Interviewer: The target is the PTS cellobiose transporter subunit IIC from Lactobacillales, possibly just one domain of it: MNKKCILIVCESGISASLFVSKFIQLHKDQGEDNYIDYASISRVERRLQENQYDVLLLAPQVKKYGEAIGKSIKEAAQTSKIVYIKPEDYNTMNISKINLQVSEVLKDN

The starting design is a 90-residue minibinder: SEEEVEEIFEEMMELSHSPFHAIYHVFKDEILDLIEEAEKSGDLDKIIRKIYKVFSEMKEVLIQFNILTEEIKELMNELKELVIELVLNR

Computed backbone of the complex, before any changes:
Amino acid sequence: MNKKCILIVCESGISASLFVSKFIQLHKDQGEDNYIDYASISRVERRLQENQYDVLLLAPQVKKYGEAIGKSIKEAAQTSKIVYIKPEDYNTMNISKINLQVSEVLKDN
Amino acid sequence: SEEEVEEIFEEMMELSHSPFHAIYHVFKDEILDLIEEAEKSGDLDKIIRKIYKVFSEMKEVLIQFNILTEEIKELMNELKELVIELVLNR
């Protein structure tokens, strides 16, 4: 029942609004009270300085930045876990499966 | 200024409840990216069309979640005018 903070990270663009909207709607439908936030890849460092996050949820297009994001998490003195969205789940908007990945990571917190 | 853009988004986020911060951050980050692109672009018409598309999509999403109040609508209109002015005065 602990409220968790999830930061969705995408490269940019209007398609991110669709993903974020569906992710929010799923959490509302399931009665989850998690804090969901968003940052484009160029603004992740700033967002990490503004808030603390338990999970960074990376779209496939930003997977290549995972190591740099890990350094940014460490520099912000956070212990956030990184979850990489599989391309097939992102391309089909399989939000339920993606949220299962997030839920599994959050159980260990 | 870009600071004024951020201030208007902050006001809209304060008027809305969690989890809608994510939605506003999607649109804020896209708008700021378009303003930066306008500083380097020779095709201003394309950037302005993208800006209108972003505002149209933002409106649709806010309607979907039943949070497009008259106050938010007025802030969106103010924001749109500011963004267009910033792009044209680059």
């Amino acid at each position: 029942m602990n409220k968790k903070c999830i930061l969705i990270v995408c490269e940019s663009g209007i398609s991110a609004s669709l993903f974020v909207s569906k992710f929010i709607q799923l959490h509302k439908d399931q009665g989850e009270d998690n804090y969901i936030d968003y940052a484009s890849i160029s603004r992740v460092e700033r967002r990490l300085q503004e808030n603390q996050y338990d999970v960074l949820l990376l779209a496939p297009q930003v997977k290549k930045y995972g190591e740099a994001i890990g350094k940014s998490i460490k520099e912000a003195a956070q212990t956030s876990k990184i979850v990489y969205i599989k391309p097939e789940d992102y391309n089909t908007m399989n939000i339920s499966k993606i949220n299962l990945q997030v839920s599994e990571v959050l159980k260990d917190n | 200024s870009e600071e004024e853009v951020e201030e208007i988004f902050e006001e809209m986020m304060e008027l809305s409840h969690s989890p809608f911060h994510a939605i506003y951050h999607v649109f804020k980050d896209e708008i700021l990216d378009l303003i930066e692109e306008a500083e380097k672009s020779g095709d201003l018409d394309k950037i302005i069309r993208k800006i209108y598309k972003v505002f149209s999509e933002m409106k649709e999403v806010l309607i979907q979640f039943n949070i497009l109040t008259e106050e938010i609508k007025e802030l969106m209109n103010e924001l749109k005018e500011l963004v267009i002015e910033l792009v044209l005065n680059r």

How does it sit?

Designer: All structures and outcomes here are computed, not measured. The binder's second helix supplies most of the interface. Its V26 rests on target A16, S17, V20 and Y38, while its D29, D33 and E36 pair with target R43 or R47. The preceding loop lies by target I24, and the third helix reaches target I14, S17 and S21.

Interviewer: What does the first trial, D33→L, do?

Designer: It is predicted to be tolerated, with no gain, so D33 stays. Leucine gives up the salt bridge to target R43 and only grazes S40 and S42. That bridge seems dispensable, perhaps because binder E36 also pairs with this arginine.

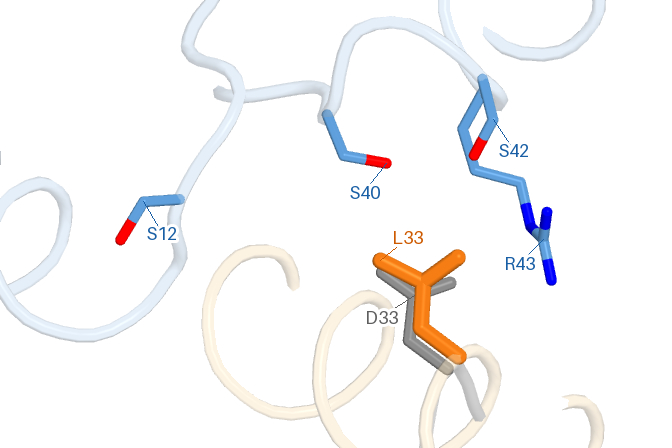
D33→L beside target S12, S40, S42 and R43, with the old side chain gray, the new one orange and target residues blue. The close-ups each come from a single predicted structure, whose polar contacts are dashed; the text follows the consensus of the predictions, so the two can differ.

Interviewer: And D29→R, one turn earlier?

Designer: It ranks far worse than the start. Aspartate lies against target Y38, S40 and R43, hydrogen-bonds to the S40 backbone and forms a salt bridge with R47. The arginine variant cannot be placed reliably, plausibly because it brings positive charge toward two target arginines.

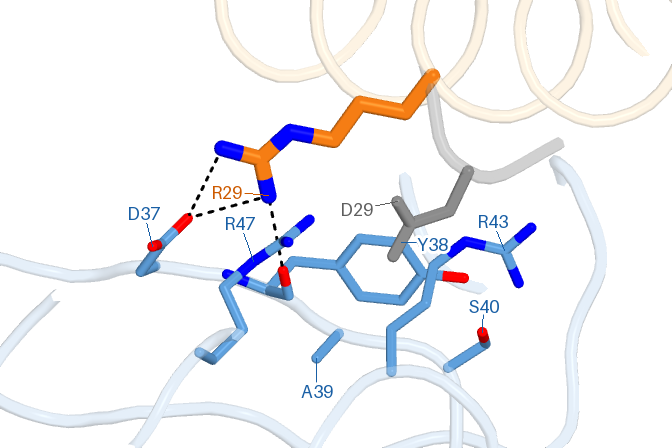
D29→R with target Y38, S40, R43 and R47.

Interviewer: What about D29→P?

Designer: Predicted affinity decreases sharply, again without a trustworthy binding arrangement. Proline cannot replace the salt bridge to target R47 and may also distort the helix. The binder keeps D29.

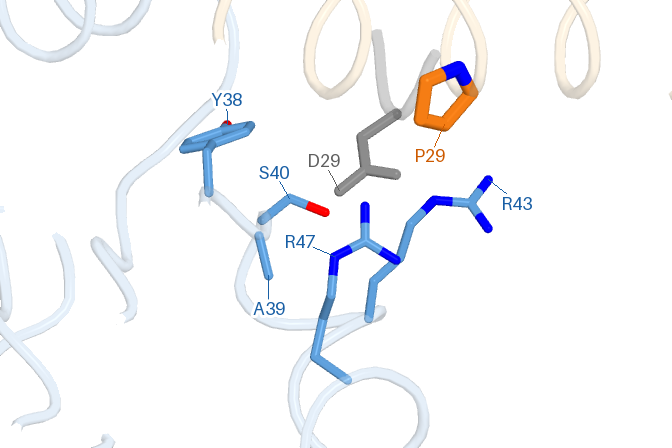
D29→P with target Y38, S40, R43 and R47.

Interviewer: How does F20→Y/H25→N fare?

Designer: The pair scores above the start and becomes the best design so far. In the loop, phenylalanine only brushes target K28, whereas tyrosine hydrogen-bonds to it. In the second helix, asparagine keeps histidine's hydrogen bond to target D37 and its contact with Y38, but leaves R47. Either replacement, or both, could be responsible.

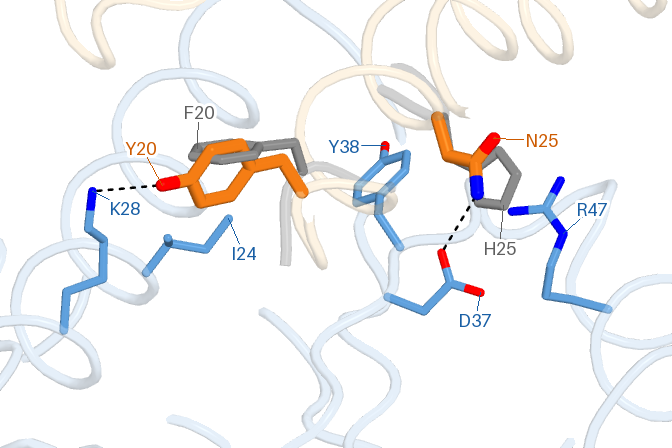
F20→Y/H25→N with target I24, K28, D37, Y38 and R47.

Interviewer: What about Q64→H/F65→L in the third helix?

Designer: It is inferior by the score and is dropped. Position 64 loses its faint contact with target S21, and leucine hardly reaches that serine, where phenylalanine rests against it. Binder I23 also parts from target I24. Looser packing is a plausible cause, though the two replacements cannot be separated.

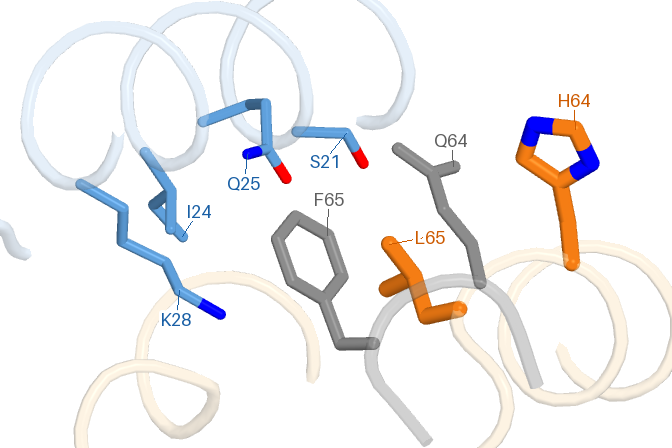
Q64→H/F65→L with target S21, I24, Q25 and K28.

Interviewer: And H21→N, at the start of the second helix?

Designer: Predicted affinity increases, and N21 is carried forward. Like histidine, asparagine touches and hydrogen-bonds to target Y35, but now the backbones of binder N21 and P19 both bond to the backbone of target I36. Binder Y20 trades its hydrogen bond with target K28 for packing against I36, and binder A22 reaches target Y38. The smaller side chain may let this segment settle against the target's strand.

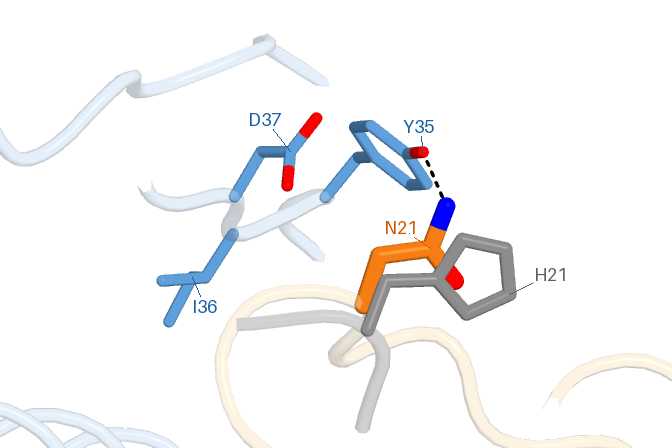
H21→N with target Y35, I36 and D37.

Interviewer: What happens with Y20→F now?

Designer: It ranks about level with the best design so far, so Y20 stays. Both rings lie against target I24, K28 and I36, suggesting that the hydroxyl matters little in this setting.

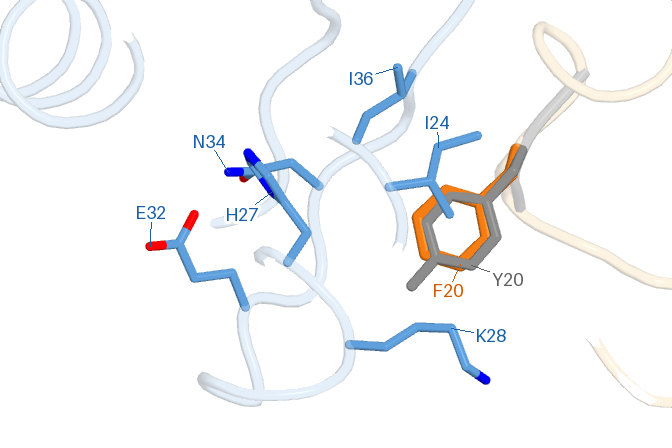
Y20→F with target I24, K28 and I36.

Interviewer: And Y20→M?

Designer: That scores far below the best design so far. Methionine finds no lasting contact, and binder P19, N21 and A22 lose their backbone bonds to target I36. New packing elsewhere, including binder V54 against target I14, does not compensate. The ring may be what holds the loop in place.

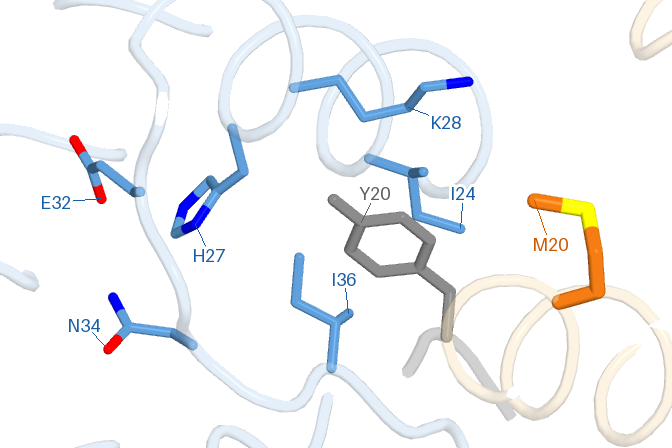
Y20→M with target I24, K28 and I36.

Interviewer: How about E6→Q/Y20→A?

Designer: The pair is predicted to be very damaging. In the first helix, glutamine reduces the salt bridge with target R46 to a glancing contact. Alanine loses the ring's packing, and the same backbone bonds to target I36 disappear. That resembles the methionine result, but the lost charge may contribute too.

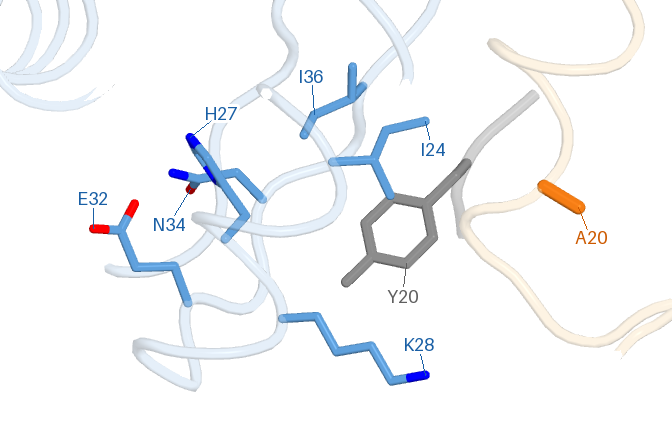
Y20→A with target I24, K28 and I36.

Interviewer: What does N25→S do?

Designer: It ranks far worse, although serine still hydrogen-bonds to target D37 and touches Y38. The losses are nearby: target I36 no longer has its backbone bonds to binder P19 and N21 or its packing with binder Y20. Perhaps the shorter side chain shifts the segment to reach its partner. N25 stays.

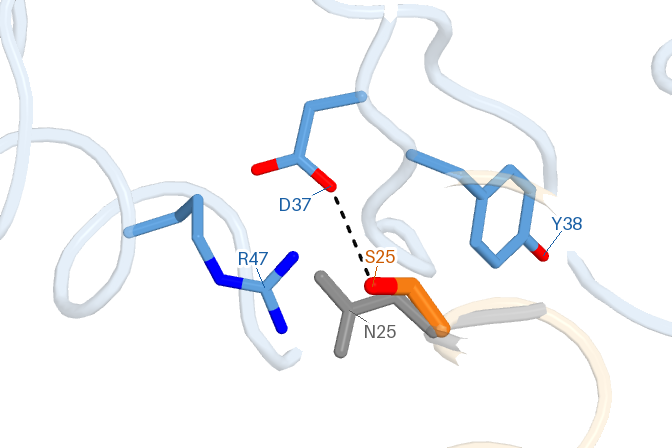
N25→S with target D37, Y38 and R47.

Interviewer: And K59→R, in the third helix?

Designer: Predicted affinity decreases greatly, so K59 stays. Neither side chain has a stable contact with the target. Binder P19 loses its backbone bond to target I36, and binder Y20 exchanges packing on target I24 and K28 for a hydrogen bond to the latter. The contacts do not explain how position 59 would cause this.

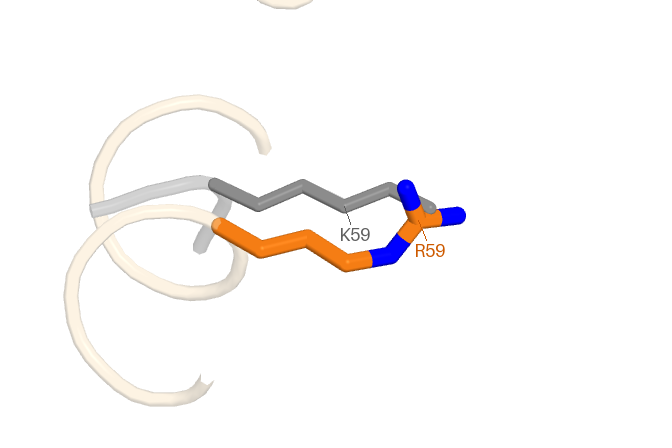
K59→R, with no target residue close enough to be drawn.

Interviewer: What about E30→Y, in the second helix?

Designer: It is superior by the score and becomes the best design so far. Glutamate hydrogen-bonds to the backbone of target G13, whereas tyrosine spreads across S12, G13 and I14. Glycine leaves the backbone exposed, which may suit a flat ring. Binder Q64 also gains a hydrogen bond to target Q25.

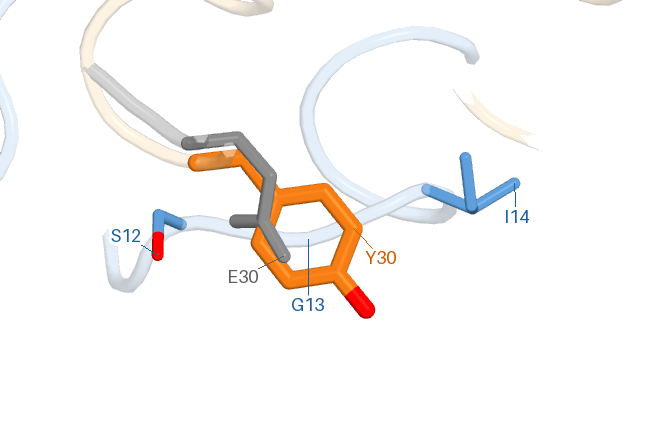
E30→Y with target S12, G13 and I14.

Interviewer: How does Y20→L fare on that design?

Designer: It scores far below it and is discarded. Leucine does not maintain the ring's contacts with target I24, K28 and I36, and binder P19 and N21 lose their backbone bonds to the strand. Hydrophobic character alone appears insufficient here.

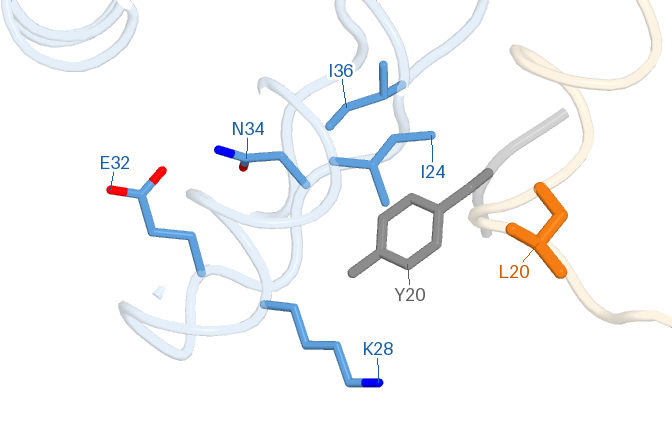
Y20→L with target I24, K28 and I36.

Interviewer: And V26→T?

Designer: This ranks worse, so V26 stays. Threonine has a similar shape, keeps the contacts with target A16, S17, V20 and Y38, and adds a hydrogen bond to S17. However, binder P19 loses its hold on target Y35 and I36. Burying a hydroxyl in this largely nonpolar patch may cost more than the new bond repays.

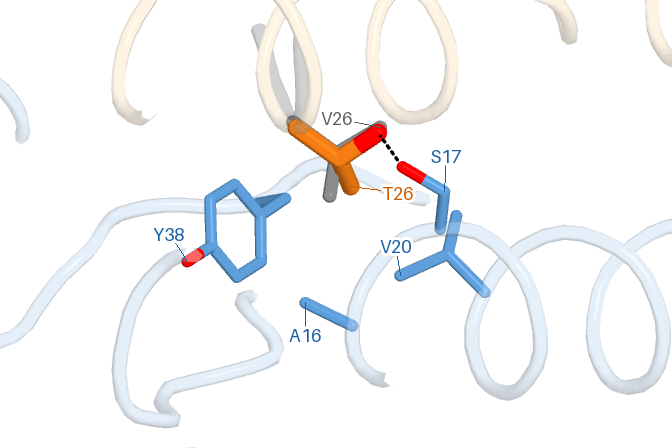
V26→T with target A16, S17, V20 and Y38.

Interviewer: What happens with F65→H?

Designer: It is predicted to be strongly damaging and is not kept. In the best design so far, phenylalanine spans target S21, I24, Q25 and K28. Histidine retains only S21, albeit with a hydrogen bond, and the binder's loop contacts shift too. The smaller, more polar ring probably covers this helix face poorly.

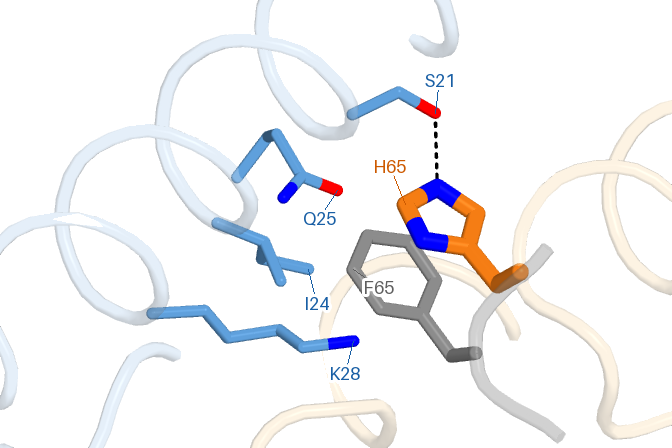
F65→H with target S21, I24, Q25 and K28.

Interviewer: And D29→E?

Designer: It scores below the best design so far. Glutamate keeps the salt bridge to target R47 and adds one to R43, but binder L32 and E36 lose their contacts with that same R43, and binder E57 leaves target I14. The charge seems suitable, while the extra length may disturb its neighbours.

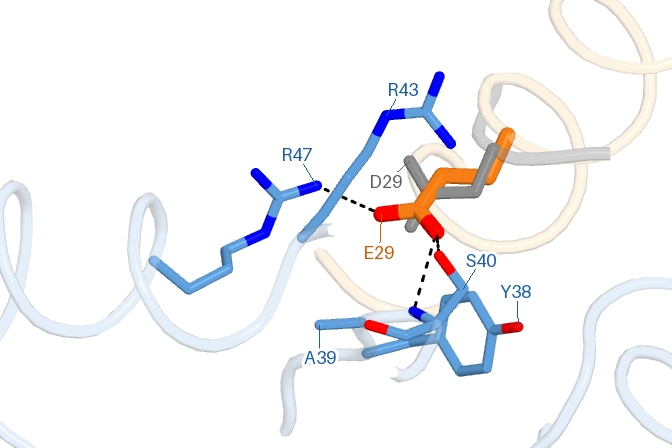
D29→E with target Y38, A39, S40, R43 and R47.

Interviewer: Which design is best overall?

Designer: The one carrying F20→Y/H21→N/H25→N/E30→Y, which ranks far better than the start and has a confidently predicted interface: SEEEVEEIFEEMMELSHSPYNAIYNVFKDYILDLIEEAEKSGDLDKIIRKIYKVFSEMKEVLIQFNILTEEIKELMNELKELVIELVLNR

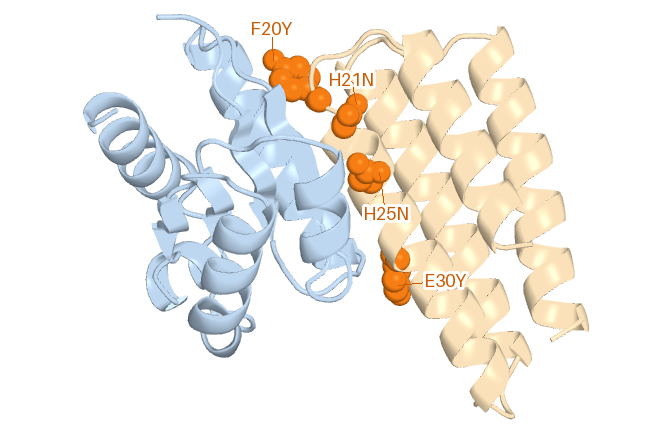
The whole final complex, with the target pale blue, the binder pale orange and the side chains of F20→Y/H21→N/H25→N/E30→Y as orange spheres.

Interviewer: So what does this target want from a binder?

Designer: The predictions favor a binder backbone that hydrogen-bonds to target I36, supported by tyrosine or phenylalanine at binder position 20 and asparagines at 21 and 25. Along the second helix, they favor valine at 26 against target V20 and Y38, a short acidic side chain at 29 near target R43 and R47, and tyrosine at 30 over target G13. Phenylalanine at 65 covers the target helix around I24, while position 33 tolerates leucine, at least in the starting design.

On the binder, they argue against nonaromatic residues at 20, serine at 25, more polar side chains at 26 and 65, and arginine, proline or glutamate at 29. Even arginine at 59, which makes no lasting contact, is disfavored. An added hydrogen bond or salt bridge is not predicted to help by itself when the surrounding packing and backbone bonds suffer.